Designing an antibody against a Rotaria pentatricopeptide repeat protein

The target is a pentatricopeptide repeat-containing protein from Rotaria, possibly just one domain of it.

Target sequence: MPDSFCHDNQIQTALIDMWGKIGYMDKAKEIFEKNLQPDQTMHNSMIHGYGLNGKSVEAIQHYHRLPKDFIDEITNISVLNARSHSGLIDEACSIFQSIRNKTETIYSAMIDCFSRGSFFEEAQKLIDECELSHPPSVSMYS

The binder is an antibody Fv, with VH and VL each numbered sequentially.

Starting design: VH: EVKLEESGGGLVQPGGSMKLSCVASGFTSSYYPINWVRQSPEKGLEWVAEIVIYGDDYVTYYAESVKGRFTISSDKSKRSVYLQMNNLRAEDTGIYFCSLTIDDVDYWGQGTLVTVSS VL: QAVVTQESALTTSPGETVTLTCRSSTGSVKNFYNVNWVQEKPDHLFTGLIGGTDYRIPGVPARFSGSLIGDKAALTITGAQTDDEAIYFCALLRGDTIVFGGGTKLTVL

Structure prediction before any mutation:
Amino acid sequence: MPDSFCHDNQIQTALIDMWGKIGYMDKAKEIFEKNLQPDQTMHNSMIHGYGLNGKSVEAIQHYHRLPKDFIDEITNISVLNARSHSGLIDEACSIFQSIRNKTETIYSAMIDCFSRGSFFEEAQKLIDECELSHPPSVSMYS
Amino acid sequence: EVKLEESGGGLVQPGGSMKLSCVASGFTSSYYPINWVRQSPEKGLEWVAEIVIYGDDYVTYYAESVKGRFTISSDKSKRSVYLQMNNLRAEDTGIYFCSLTIDDVDYWGQGTLVTVSS
Amino acid sequence: QAVVTQESALTTSPGETVTLTCRSSTGSVKNFYNVNWVQEKPDHLFTGLIGGTDYRIPGVPARFSGSLIGDKAALTITGAQTDDEAIYFCALLRGDTIVFGGGTKLTVL
Repeated sequence: MPDSFCHDNQIQTALIDMWGKIGYMDKAKEIFEKNLQPDQTMHNSMIHGYGLNGKSVEAIQHYHRLPKDFIDEITNISVLNARSHSGLIDEACSIFQSIRNKTETIYSAMIDCFSRGSFFEEAQKLIDECELSHPPSVSMYS
Repeated sequence: EVKLEESGGGLVQPGGSMKLSCVASGFTSSYYPINWVRQSPEKGLEWVAEIVIYGDDYVTYYAESVKGRFTISSDKSKRSVYLQMNNLRAEDTGIYFCSLTIDDVDYWGQGTLVTVSS
Repeated sequence: QAVVTQESALTTSPGETVTLTCRSSTGSVKNFYNVNWVQEKPDHLFTGLIGGTDYRIPGVPARFSGSLIGDKAALTITGAQTDDEAIYFCALLRGDTIVFGGGTKLTVL
């Protein structure tokens, strides 16, 4: 059944990714809004698509409306990678501070946000914090 | 203290226009969504429109029932959010509230009554 | 498209625990919606209680809590008081839209 196939969450997520990558977020949003039970992957694709298209306010809004159970490392990376020229750093800092399990990838995304905004002292503080939390795989006794 | 105050409601004929105002003060967040919500006996609470403000950027959203007729806007220098309502219908009758969400905290104003009747 | 359903009325007594629920016609609230709870008292006085599904807003009494129970969102009042008599609305948030429930009138006798 063609309509049943088009409502498959994996297929719809792939379409959302495609539309986001080629800059047609209105079409991605249309697919998303027609889905009655979007899953975690589909939400992450929407946030990522917003980020690719410079729609930082929309990405942040989508993130804030997710149930906490739907927020994972991919979600956090996607919203931290979404940026704008006007103030995303403040909200990115707030999101970063709220993440309980900060992986090296999450640190890298936030460090990149600070570096692109020319917040170099803040970026260096995070590099130091990341190294303390995720020390390099180096044995002093080997 | 966060404070919201609506104004601009009243009686208007079908097909008419009206502009509501919401003055929002007492907060310093650079990211905040402001919503208009209306209440009627027939439909209960109904979301109408949202403006999401972040620094100098903003986006707007509308309920399907009001798209093309209502416009939400802001004037940051006056700490105000507006709802321009055109081509009003009887089903638009209700008490209109603005609400502000900061850090998952919802603040509500006292409401302003809009009556669409001949 | 989604219809948000709440109990139309519930009755409880002072000191009792009461749970109000909020369900979406389109599926589990757990998979899709972030949930806010708002209290309405006479003369259209709205007060936010719960944001982000389970975050109790500062200044709200500790007897109020939000949670997910199965496919529904829940507002629990532990040790209800007479001044908790009010209408309680949930709001389900999806992307860029918000859908309110019909409200539950809570009577405390």

The site centers on a helical stretch of the target, from V57 to R65, flanked by the N35 to P38 loop and a patch around L88 and E91. Initially, VH covers target V57, I60 and L88, VL reaches the loop, and both chains meet target R65. All structures and binding effects here are computed, so however plausible they seem, they remain predictions. Each trial is compared with the reference, the best design so far.

Trial 1. VL Y33->L leaves predicted affinity about the same. The CDR-L1 tyrosine only grazes target P67, whereas leucine packs against target H43 and R65. Its neighbor VL F32 loses contact with target P38, which may offset the gain. The starting design remains the reference.

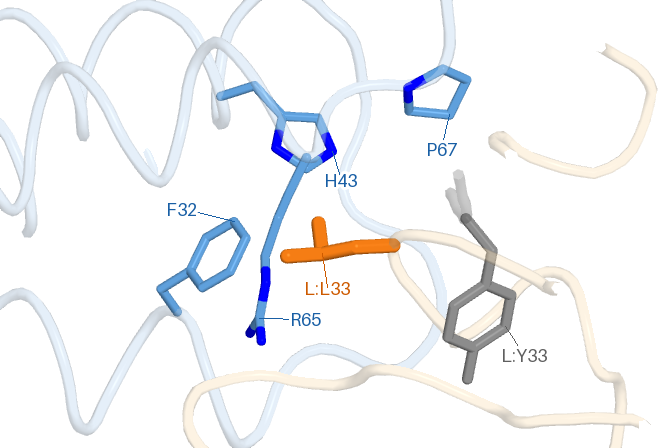
VL Y33->L near target H43, R65 and P67, with the old side chain in gray, the new one in orange and target residues in blue. Only one of the repeated predictions is pictured each time, with dashes for its possible hydrogen bonds; the description keeps to bonds found in a majority of the models.

Trial 2. VH E50->R is expected to reduce affinity sharply. This CDR-H2 glutamate forms a hydrogen bond with target Q61 and a salt bridge with target R65. The variant cannot be placed reliably on the target, so its contacts are unknown, but a positive charge facing R65 is a likely problem. Glutamate stays.

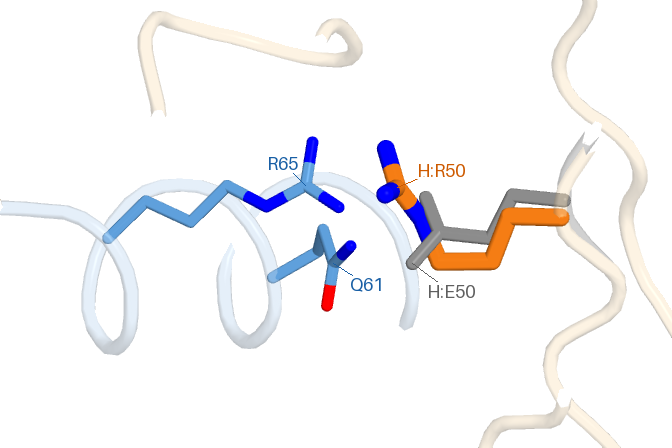
VH E50->R, overlaid on the earlier pose, beside target Q61 and R65.

Trial 3. With VH Y31->T + VL Y33->W, predicted affinity decreases greatly. In the reference, VH Y31 of CDR-H1 rests on target I60 and H64 and hydrogen-bonds to Q61, while VL Y33 contributes little contact. No dependable binding mode emerges for the variant. Threonine may be too short, or tryptophan too bulky, and the pairing prevents us from telling. Neither is kept.

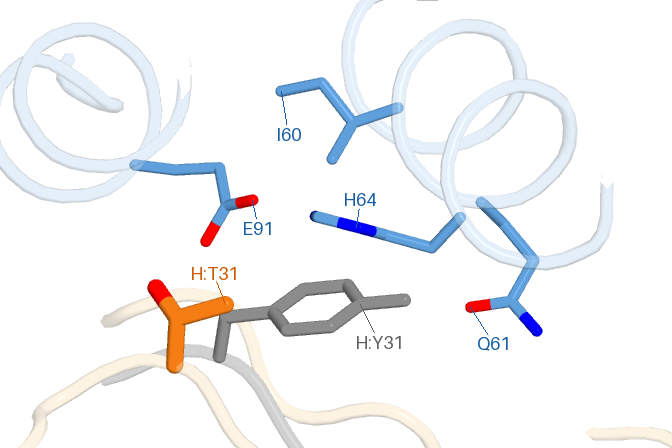
VH Y31->T with target I60, Q61, H64 and E91.

Trial 4. VH Y54->F makes no appreciable difference to predicted affinity. Both rings pack against target V57, I60, L88 and E91 from CDR-H2. Removing the hydroxyl costs a hydrogen bond to the L88 backbone, but phenylalanine also touches target G87, and VH S30 bonds to that residue's backbone. The hydroxyl seems dispensable, though the reference keeps it.

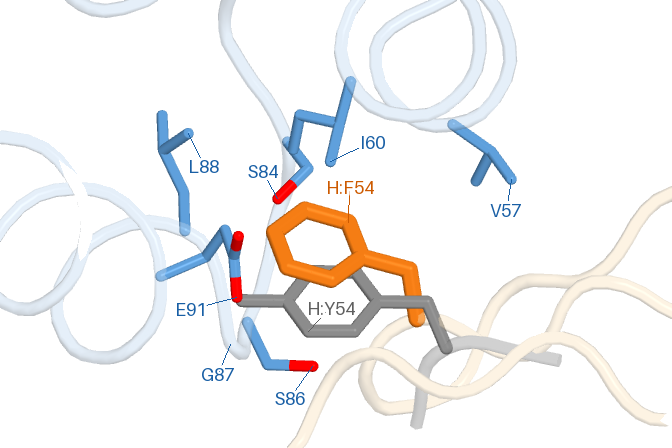
VH Y54->F among target V57, I60, G87, L88 and E91.

Trial 5. Predicted affinity increases with VL N31->Y + VL R94->G. In CDR-L1, an asparagine that brushes target P38 becomes a ring lying against target Q37 and F70. In CDR-L3, the arginine's hydrogen bonds to the backbone of target E33 and N35 disappear, and G94 takes over from VL G95 in making a backbone hydrogen bond to target R65. Added packing or a more adaptable loop could be responsible. Both replacements enter the reference.

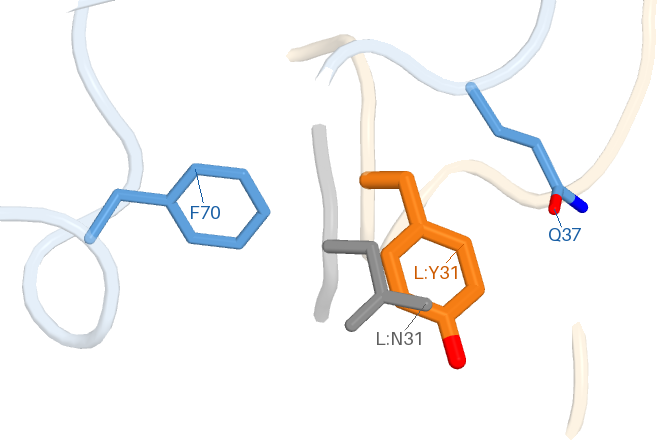
VL N31->Y with target Q37 and F70.

Trial 6. VL N34->Q is expected to enhance affinity. In the current reference, this CDR-L1 asparagine only skims target H64, R65, L66 and K68. Glutamine, one methylene longer, hydrogen-bonds to the backbone of H64 and L66 and packs against R65 and L66. The extra reach probably brings its amide within bonding distance, although contacts elsewhere shift too. Q34 is carried forward.

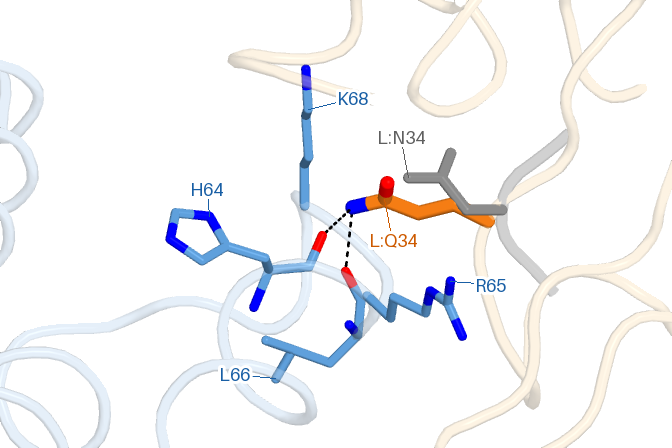
VL N34->Q beside target H64, R65, L66 and K68.

Trial 7. VL G95->V increases predicted affinity. The CDR-L3 glycine makes only glancing contact with target Q61 and R65. Valine packs against target H62, and its backbone hydrogen-bonds to Q61. A small branched side chain plausibly fills spare room while steadying the loop. V95 joins the reference.

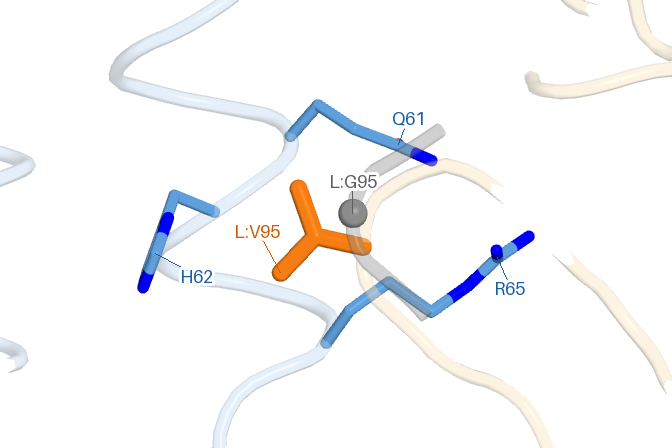
VL G95->V near target Q61, H62 and R65.

Trial 8. For VL F32->L + VL Y33->M, predicted affinity is essentially unchanged. Methionine reaches target F32, H43, R65 and L66, much more surface than the tyrosine touches. Leucine, however, gives up the phenylalanine's packing on target L36 and P38, and VL Y31 loses contacts too. As in trial 1, gains at position 33 accompany losses next door. The reference stands.

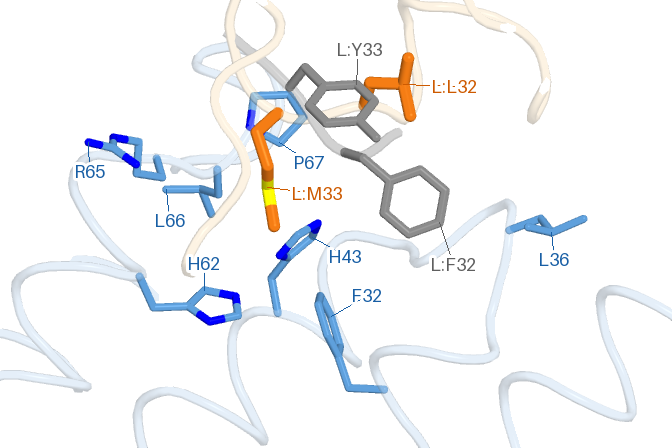
VL Y33->M + VL F32->L with target F32, L36, H43, R65, L66 and P67.

Trial 9. VH E50->W + VH Y54->D yields about the same predicted affinity. Tryptophan packs against target R65 in place of the glutamate's salt bridge and its hydrogen bond to Q61. Aspartate retains contact with target V57, drops I60, L88 and E91, and forms a salt bridge with target R83. Neither original side chain is indispensable in this combination, which suggests that trial 2 reflects more than a lost salt bridge. The pair is not adopted.

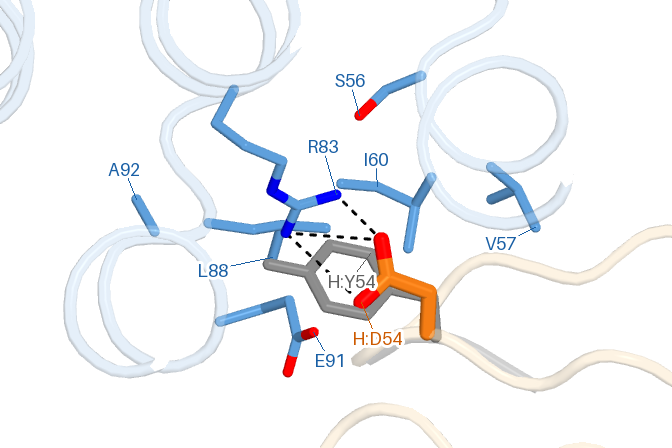
VH Y54->D with target V57, I60, R83, L88 and E91.

Trial 10. Predicted affinity holds steady with VL F32->R + VL Q34->L. Arginine trades packing on target L36 for target F32, keeps P38, and hydrogen-bonds to the backbone of target F32 and N35. Leucine packs along target R65, L66 and P67 but cannot make glutamine's hydrogen bonds. A gain and a loss may be cancelling, and the reference is unchanged.

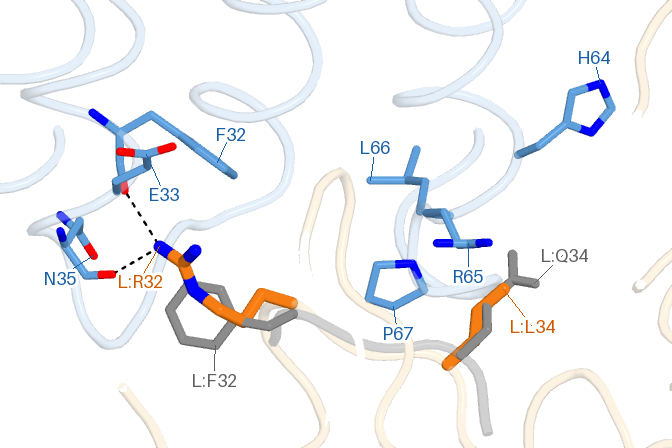
VL F32->R + VL Q34->L near target F32, N35, H64, R65, L66 and P67.

Trial 11. VH D57->S has little effect on predicted affinity. Both residues sit at the fringe of the interface in CDR-H2, scarcely reaching target V57, so the charge apparently matters little. Aspartate is retained.

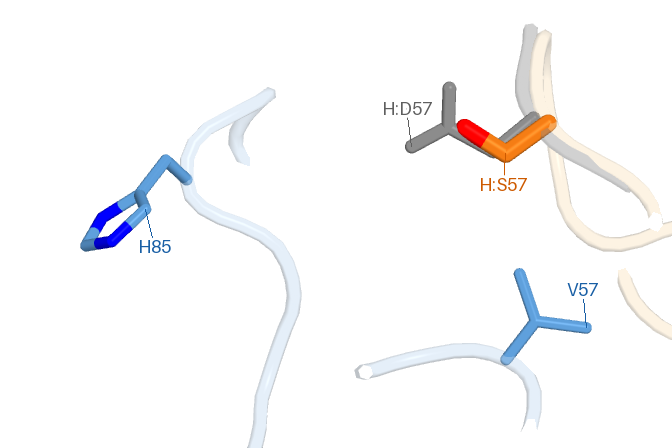
VH D57->S with target V57 and H85.

Trial 12. VL Y31->W + VL G52->K decreases predicted affinity. Tryptophan preserves the tyrosine's contacts and adds target D39 and F70. In CDR-L2, the glycine lies just beside target K68, and its lysine replacement finds no stable partner. The salt bridge from VH D104 to K68 disappears, as does VL Q34's packing on it. The new positive charge may displace K68, though tryptophan could also be at fault. Both are discarded.

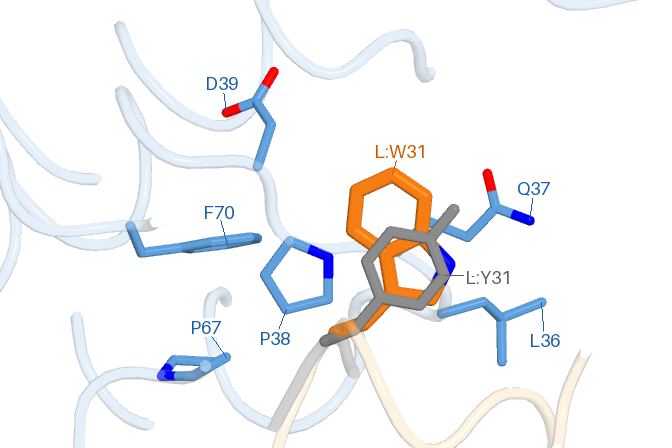
VL Y31->W beside target Q37, P38, D39 and F70.

Trial 13. VL Y31->S is expected to leave affinity much as it is. Serine still touches target Q37 and P38, adds F70, and keeps the backbone hydrogen bond to target H43. The ring therefore looks unnecessary in this design, a caution against crediting it alone for trial 5. Tyrosine stays in the reference.

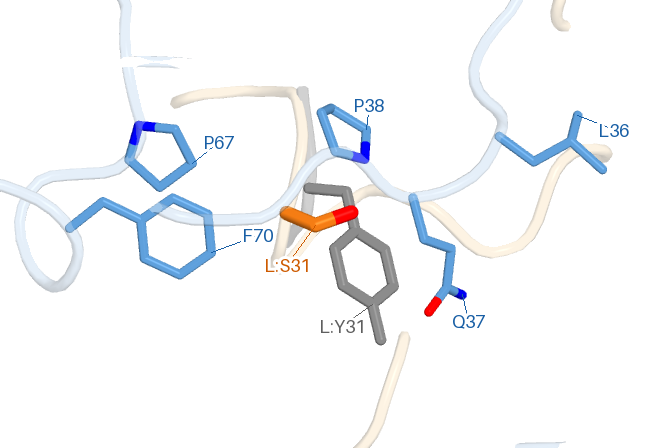
VL Y31->S near target Q37, P38 and F70.

Trial 14. With VH Y31->F + VL F32->K, predicted affinity increases. VH F31 keeps the packing on target I60, H64 and E91, and rests against Q61 instead of hydrogen-bonding to it. VL K32 maintains contact with target L36 and P38, adds target F32, and hydrogen-bonds to the backbone of E33 and N35. Lysine's greasy stem and charged tip seem suited to this loop, but the two contributions cannot be separated. This becomes the reference.

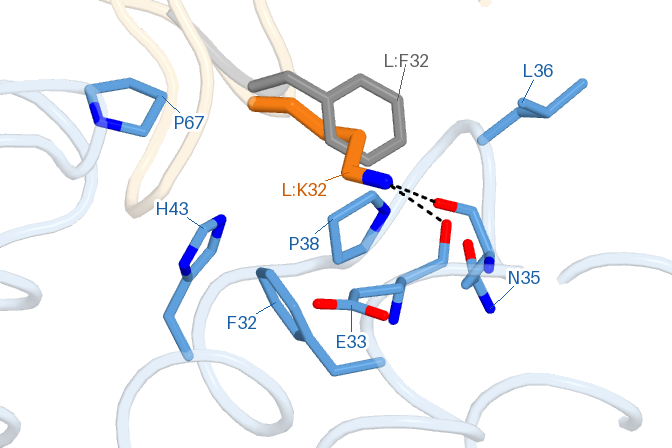
VL F32->K with target F32, E33, N35, L36 and P38.

Trial 15. VH F31->L is expected to reduce affinity. Phenylalanine spans target I60, Q61, H64 and E91, while leucine reaches only I60. Nearby, VH S30 loses its hydrogen bond to target D90, and VH V52 its packing on Q61. A broad ring appears to matter beyond simple hydrophobicity, consistent with trial 3. Phenylalanine remains.

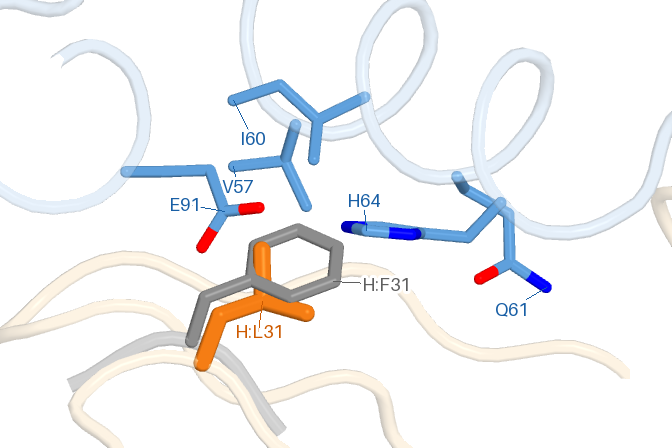
VH F31->L among target I60, Q61, H64 and E91.

The best design is that of trial 14, carrying VH Y31->F and VL N31->Y + F32->K + N34->Q + R94->G + G95->V. Its modelled interface is confident, and its predicted affinity is far higher than the starting design's.

Final design: VH: EVKLEESGGGLVQPGGSMKLSCVASGFTSSFYPINWVRQSPEKGLEWVAEIVIYGDDYVTYYAESVKGRFTISSDKSKRSVYLQMNNLRAEDTGIYFCSLTIDDVDYWGQGTLVTVSS VL: QAVVTQESALTTSPGETVTLTCRSSTGSVKYKYQVNWVQEKPDHLFTGLIGGTDYRIPGVPARFSGSLIGDKAALTITGAQTDDEAIYFCALLGVDTIVFGGGTKLTVL

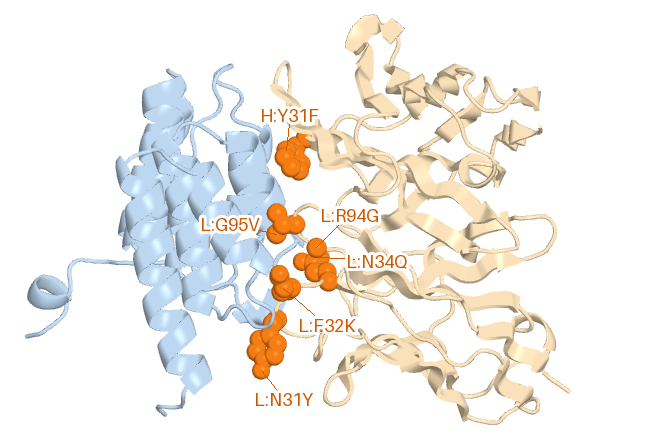
The final complex, with the target in pale blue, the binder in pale orange and side chains that differ from the start as orange spheres.

So what does this target want? The predictions favor an aromatic ring at VH 31 over target I60 and H64, glutamine at VL 34 reaching the backbone of target H64 and L66, and valine at VL 95 against target H62. Lysine at VL 32 and glycine at VL 94 also belong to favored combinations, though neither is tested alone.

VH E50 and D104 complement target R65 and K68, while VH Y54 covers the L88 patch, although tryptophan at 50 with aspartate at 54 does about as well. VL 31, VL 33 and VH 57 leave some freedom. The predictions argue against shrinking the ring at VH 31, placing arginine opposite target R65 and, more tentatively, adding lysine beside target K68.